Mutating a nanobody against a bacterial YdhG-like protein

The surface that this nanobody covers lies across several strands of a bacterial YdhG-like domain-containing protein and extends onto the neighbouring loops. Tyrosines and other bulky side chains sit there among lysines and an arginine, making a patch that is partly greasy and partly positive. All the structures and binding effects described here are predicted by computation, and none comes from a laboratory measurement.

Target sequence: MSQPINTVEEYMAQLPGDRKEDLARLRELIHQVAPNAKEIIKYKMPYYEQNGPLCAFASQKNYISLYILNTPVLQKNADLLGKLNIGKGCIRFKSIDRLPLDAIKKILKESVDANLAHYNDHC

Starting nanobody: QVQLVESGGGLVQAGGSLRLSCAASGNIDDDYVVGWYRQTPGSQRELVATIMMHPGGDAGNTNYVDSVKGRFTISGDNAKNTVYLQMSSLKPEDTAVYYCNLERIFYSGDEEYDYWGQGTQVTVSS

The predicted pose of the binder on its target:
């Protein structure tokens, strides 16, 4: 029987080897851009908050999903992602080697900034 | 805007089975989570099971609370944005109003974060 997954470490431990490597790189990227983000499990996936929802990722059967939770930020930068499969808030890819990492860093940084700006507007 | 309609509830004897459906309609263009909840009078709603939905994609991850593991199965039809709860080996303590909830994973600023159905009564007699 599978055990409940309560931490990102537990989530990562259950992954197949190549998926584990890719998601560990993605987790590190998120940490580099947003070192103060709260890292939790939500919806059975690693989920990040900093002044509001930031991002999440999941290993799907045939692809990796990266969710950019501030959808206007993703949509504004969609041209930087080339041929990737992009939904309203989701970037779907087969391996991290196909992900334009500089563009992803930019999107995450803008998401951090947008969350902070929205938070400050309430004051 | 998203609307949810539950169906499939009713009266059943202990040991019996029911299949609940939750059909979602409206603007659903990215991944989302559906949860089945249940509520008895005087209590808060209790999560029963969840499923990740991928419009046009593969079957999503599922999760169950311990009290229904092995008896309930949540499944989804991504093409129809419909989620099912197959309930088997029903017990009188499963009697409740069952609600589905759709929660968006992403934030768009001008859309509601989640949506609830109207509920469907399940009554399990001894």
């Amino acid at each position: 029987m599978s055990q409940p997954i309560n931490t990102v470490e537990e989530y990562m431990a259950q992954l197949p080897g190549d998926r584990k490597e890719d998601l560990a790189r993605l987790r590190e990227l998120i940490h580099q851009v947003a070192p103060n983000a709260k890292e939790i499990i939500k919806y059975k996936m690693p989920y990040y908050e900093q002044n509001g929802p930031l991002c999440a990722f999941a290993s799907q059967k045939n692809y990796i999903s990266l969710y950019i939770l501030n959808t206007p930020v993703l949509q504004k930068n969609a041209d930087l992602l080339g041929k990737l499969n992009i939904g309203k808030g989701c970037i779907r890819f087969k391996s991290i080697d196909r992900l334009p990492l500089d563009a992803i860093k930019k999107i995450l940084k803008e998401s951090v900034d947008a969350n902070l700006a929205h938070y400050n507007d309430h004051c | 805007q998203v609307q949810l309609v539950e169906s499939g509830g009713g009266l059943v004897q202990a040991g019996g089975s029911l299949r609940l459906s939750c059909a979602a309609s409206g603007n659903i263009d990215d991944d989302y989570v559906v949860g089945w909840y249940r509520q008895t009078p005087g209590s808060q709603r209790e999560l029963v099971a969840t499923i990740m939905m991928h419009p046009g994609g593969d079957a999503g991850n599922t999760n169950y609370v311990d009290s229904v593991k092995g008896r309930f199965t949540i499944s989804g039809d991504n093409a129809k944005n419909t989620v099912y709860l197959q309930m088997s080996s029903l017990k009188p303590e499963d009697t409740a109003v069952y609600y589905c909830n759709l929660e968006r994973i992403f934030y768009s600023g001008d859309e509601e974060y989640d949506y609830w159905g109207q509920g469907t009564q399940v009554t399990v007699s001894s």

Residues are numbered sequentially along each chain, without an antibody numbering scheme. Mutations are always in the binder, and target residues are marked as such. Each variant is compared with the parent, the best design so far, which at first is the starting nanobody.

The variant D110E is predicted to bind more weakly than the parent. D110, in CDR3, has no steady contact with the target, and glutamate keeps its charge while adding one methylene group. The variant cannot be placed on the target with confidence, so there are no new contacts to inspect, and the old ones do not explain the loss.

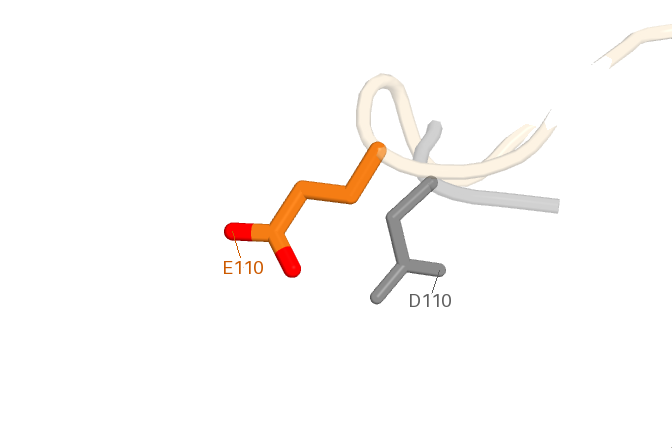
D110E, with the old side chain in gray and the new one in orange; target residues are blue in these close-ups, but none is near enough to appear here. Throughout, dashed lines are the polar contacts of just the one model drawn; the description keeps to bonds found in a majority of the models.

With M52W/D110E, predicted binding is also weaker. M52, in CDR2, only grazes target Y43, M45 and Y67. Tryptophan offers those side chains a much larger surface, but its rigid ring needs room. No reliable complex emerges, and since D110E is unfavorable alone, this pair says little about the tryptophan.

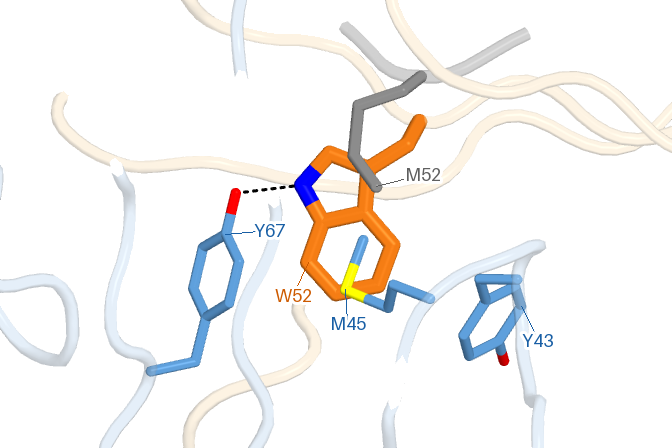
M52W beside target Y43, M45 and Y67.

M52W/H54L is predicted to bind more weakly than the parent. H54, also in CDR2, lies against target Q60 and hydrogen bonds to it. Leucine can offer nonpolar contact but cannot make that bond. The variant's position on the target is uncertain, so we cannot tell which mutation is responsible.

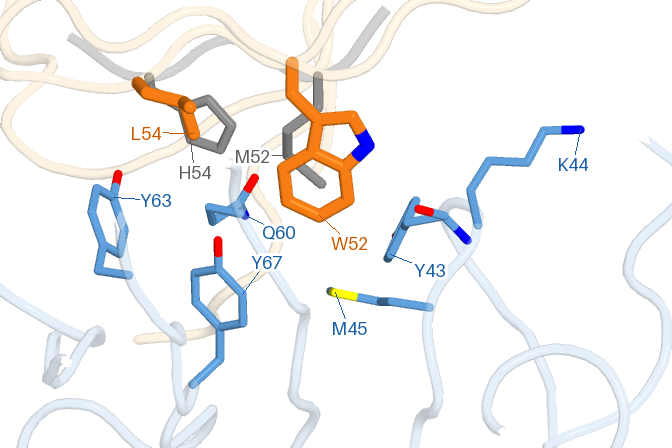
M52W/H54L with target Y43, K44, M45, Q60, Y63 and Y67.

H54F makes predicted binding much weaker. Phenylalanine keeps a flat ring but is larger than histidine and lacks the nitrogens that can bond to target Q60. The ring may be a poor fit beside that glutamine, although no dependable model of the complex is available to confirm it.

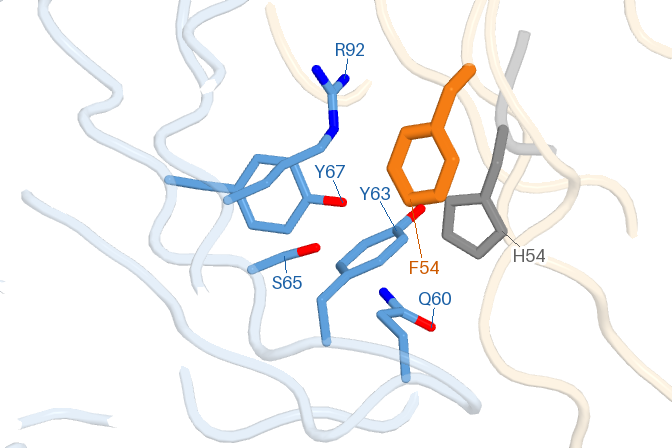
H54F among target Q60, Y63, S65, Y67 and R92.

For M52W/P55E, predicted binding is weaker. P55 in CDR2 makes no lasting target contact, and glutamate there frees the backbone and adds a negative charge. Such a charge might be expected to suit a basic surface, yet in combination with W52 it gives no well-defined binding position.

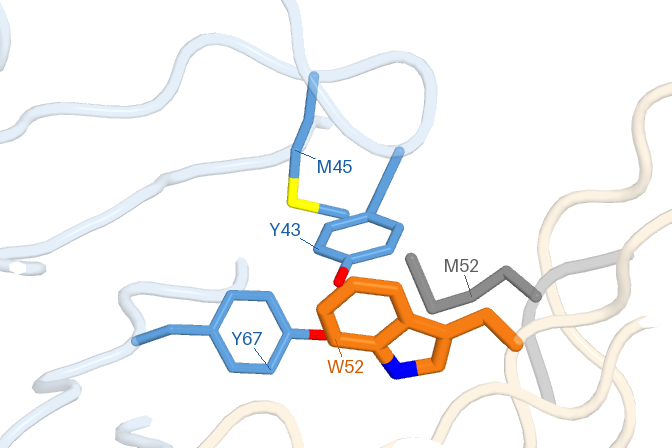
The M52W mutation of this pair, near target Y43, M45 and Y67.

The CDR3 pair E103R/I105V is predicted to bind far more weakly. In the parent, E103 touches and hydrogen bonds to target Y43, while I105 rests on target Y43 and Y67. Arginine reverses the charge near the target's lysines, and valine shortens a hydrophobic contact. Either could hurt, but the two are not separated, and the variant's placement is unresolved.

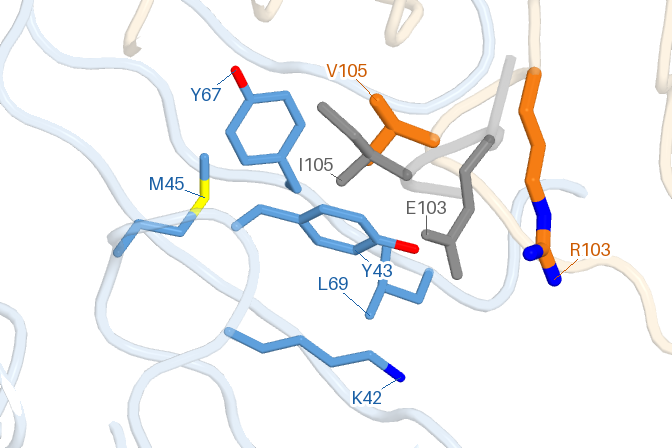
E103R/I105V with target K42, Y43, M45, Y67 and L69.

D30N/H54F gives much weaker predicted binding. D30, in CDR1, forms a salt bridge with target R92 and hydrogen bonds to the backbone of target K88, G89 and C90. Asparagine has a similar shape but no charge for the salt bridge. The modelled complex is unreliable, and because H54F alone carries a large penalty, the cost of D30N is unknown.

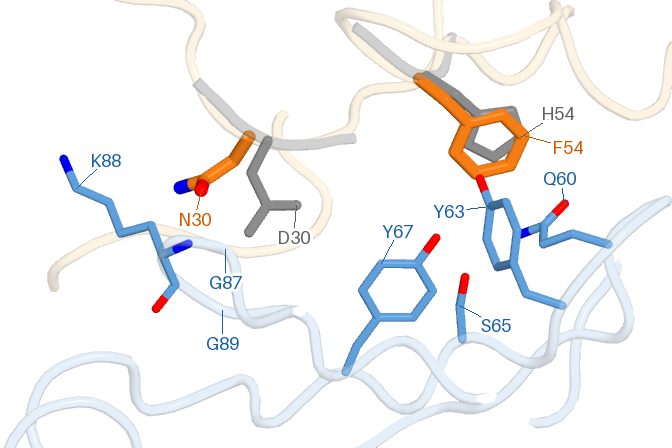
D30N/H54F laid onto the parent's pose, with target Q60, Y63, S65, Y67, G87, K88 and G89.

E103F is predicted to bind much more weakly. A phenyl ring could in principle stack on target Y43, but it gives up the glutamate's hydrogen bond and its charge. No convincing arrangement is found for the variant. As this is a single mutation, we can infer that the position prefers a flexible acid to a bulky nonpolar ring.

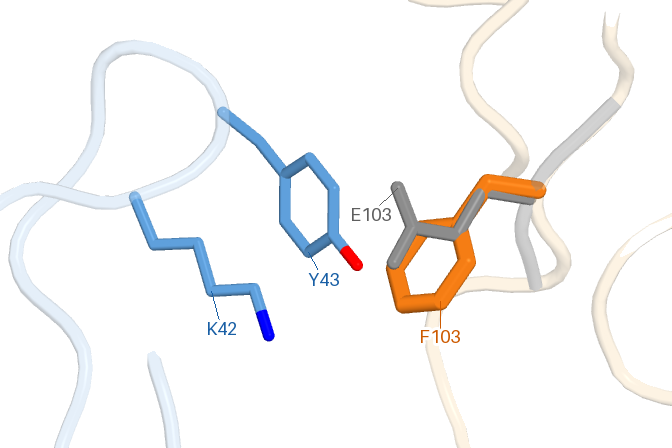
E103F laid onto the parent's pose, next to target K42 and Y43.

With D29A/F106S, predicted binding becomes far weaker. D29 in CDR1 leans on target K88, and F106 in CDR3 covers target L69, T71, K88 and G89. Both replacements are small, and the variant has no trustworthy placement. Leaving that patch uncovered is a plausible cause, though neither mutation is tested alone.

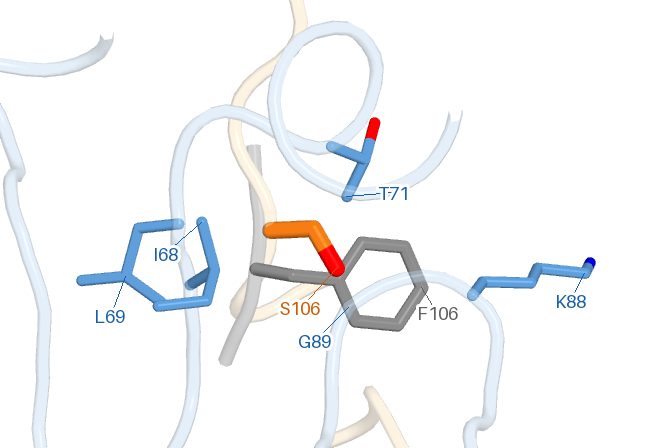
The F106S mutation of this pair, with target I68, L69, T71, K88 and G89.

T50Y/P55E is predicted to bind more tightly, and it becomes the parent. Neither of the original CDR2 residues has a steady target contact. Y50 now reaches target K44, whose long side chain makes a good partner for an aromatic ring, while E55 brushes the positive target K88 and R92.

The whole nanobody also shifts. Binder N61 gains a hydrogen bond to the backbone of target S59, binder I105 meets target M45, and binder Y113 settles against target K42. In exchange, binder D29 and D30 lose some of their hold on the target loop from G87 to G89. The gain belongs to the pair and perhaps to this repositioning, since neither mutation is isolated.

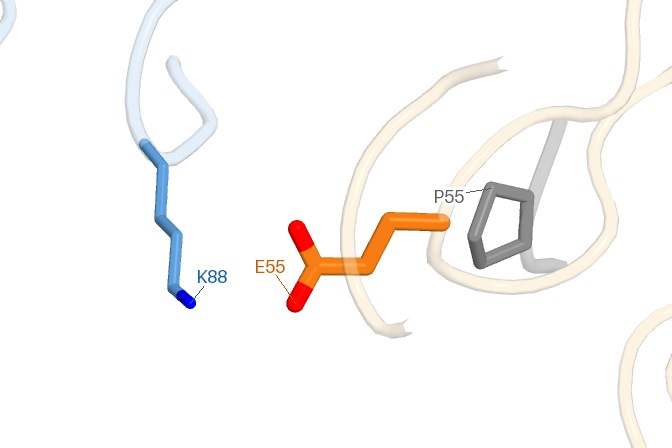
The P55E mutation of this pair, near target K88.

On this parent, M52W/H54L is predicted to bind far more tightly, and both mutations are carried forward. Where M52 contacts target M45, W52 spreads over target M45, A58, Q60 and Y67. L54 gives up the histidine's hydrogen bonds to target Q60 and Y63 but sits against both residues. Binder D58 picks up a hydrogen bond to target Y63, and binder V33 leaves target Y43.

The same pair is unfavorable in the starting nanobody. A reasonable inference is that the shift accompanying T50Y/P55E places CDR2 where these hydrophobic side chains can fit. The value of a mutation depends on the design that receives it.

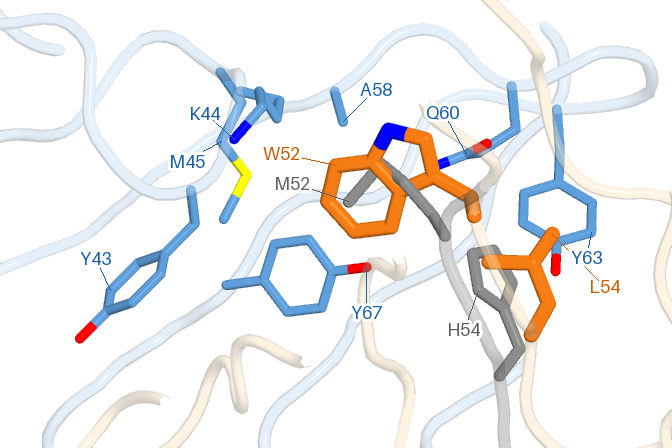
M52W/H54L among target Y43, K44, M45, A58, Q60, Y63 and Y67.

D29E/E103M weakens predicted binding, so the parent stays. D29 has only a glancing contact with target K88, and E29 has no steady one. E103 by now forms a salt bridge with target K44 as well as touching target Y43. Methionine lies against both but cannot pair with the lysine's charge. The lost salt bridge is the likelier cause, consistent with the other variants that remove this acid, although D29E may contribute.

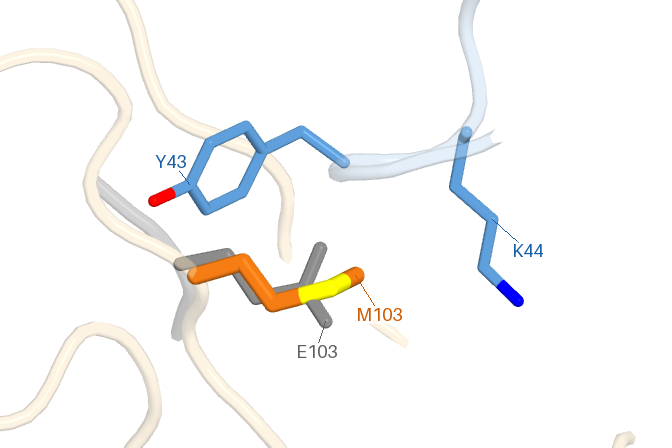
The E103M mutation of this pair, beside target Y43 and K44.

With F106P, predicted binding is stronger, and this variant is the new parent. F106 covers target Y67, L69, T71 and G89, whereas P106 turns to target Y43. The neighbouring binder Y107 gains contact with target T71 and K88, and binder W52 reaches target K44. Proline restricts the backbone and may shape CDR3 so that Y107 takes over much of the phenylalanine's patch. Serine imposes no such restriction, which could help explain why D29A/F106S fares differently.

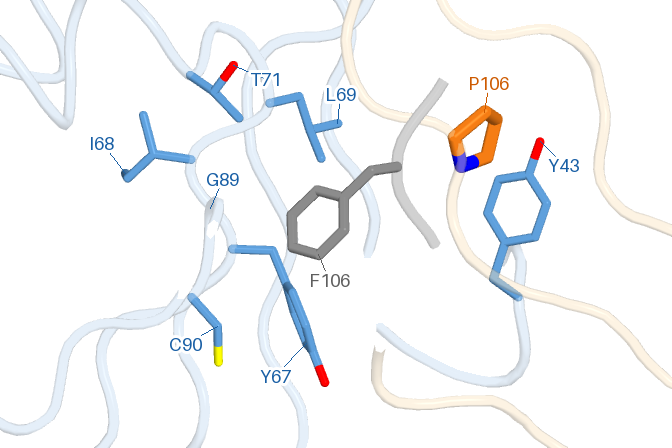
F106P with target Y43, Y67, I68, L69, T71, G89 and C90.

I105F is predicted to bind much more weakly and is not kept. I105 rests on target Y67, and the larger F105 extends to target M45 and L69 as well. Binder D30, E55 and Y107 also gain contacts. However, binder W52 pulls away from target K44 and A58, and framework residue Y37 of the binder loses its hydrogen bond to target K44. The ring probably crowds its surroundings, so that extra local contact comes at the expense of more valuable interactions.

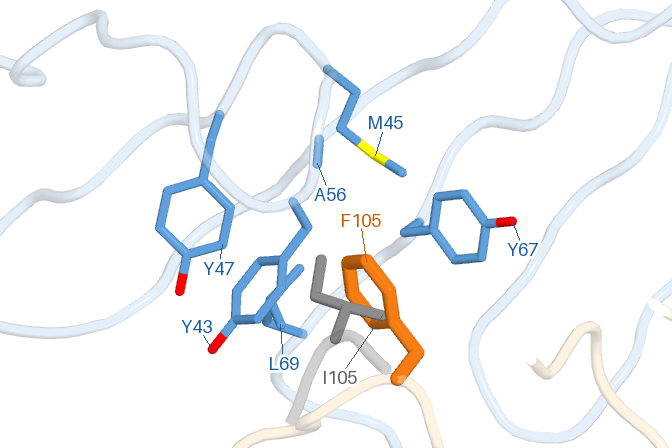
I105F among target Y43, M45, Y47, A56, Y67 and L69.

For W52M/L54F, predicted binding is far weaker, and the parent is retained. W52 lies across target K44, M45, A58 and Q60, while methionine only skims M45, A58 and Q60. F54 keeps contact with target Q60 but loses the leucine's contact with target Y63. Farther off, the salt bridge from binder E55 to target R92 disappears, as does a hydrogen bond from binder S108 to the backbone of target L69. The result suggests that the two CDR2 side chains help seat the wider interface, though their shares cannot be separated.

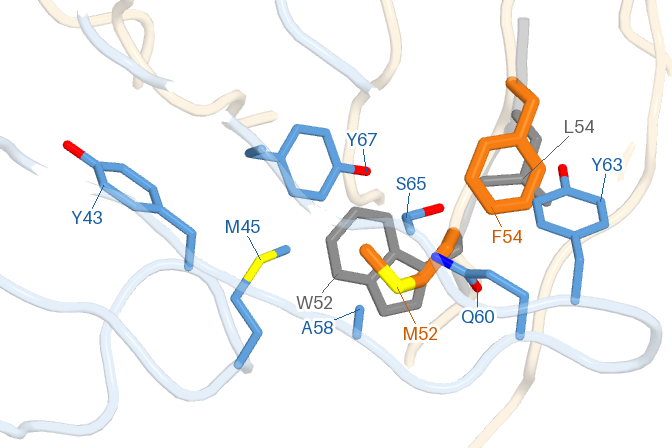
W52M/L54F with target Y43, M45, A58, Q60, Y63, S65 and Y67.

The best design overall carries T50Y/M52W/H54L/P55E/F106P. It is predicted to bind far more tightly than the starting nanobody, and its interface is modelled with confidence.

Final nanobody: QVQLVESGGGLVQAGGSLRLSCAASGNIDDDYVVGWYRQTPGSQRELVAYIWMLEGGDAGNTNYVDSVKGRFTISGDNAKNTVYLQMSSLKPEDTAVYYCNLERIPYSGDEEYDYWGQGTQVTVSS

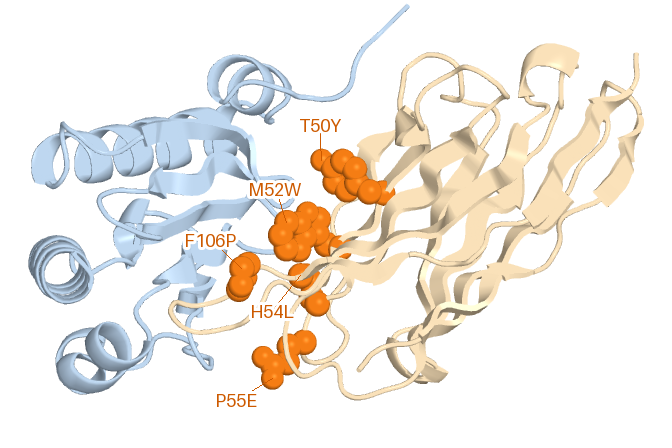
The whole final complex, with the target in pale blue, the binder in pale orange and the side chains that differ from the start as orange spheres.

On this target, the predictions favor a hydrophobic CDR2 face, with tyrosine at binder position 50 against target K44, tryptophan at 52 across target K44, M45, A58 and Q60, and leucine at 54 against target Q60 and Y63. The tryptophan and leucine help only once Y50 and E55 are present. In CDR3, the favored arrangement is a medium-sized isoleucine at 105 on target Y67, a proline at 106 on target Y43, and a tyrosine at 107 over target L69, T71, K88 and G89.

Around these contacts, the best model matches the target's positive residues with acids. Binder D31 and E55 pair with target R92, binder E103 with target K44, and binder D110 with target K88. The predictions argue against phenylalanine at 54 or 105, against removing the acid at 103 and, at least in the starting design, against lengthening the one at 110. They favor added bulk only where it leaves the surrounding contacts largely in place.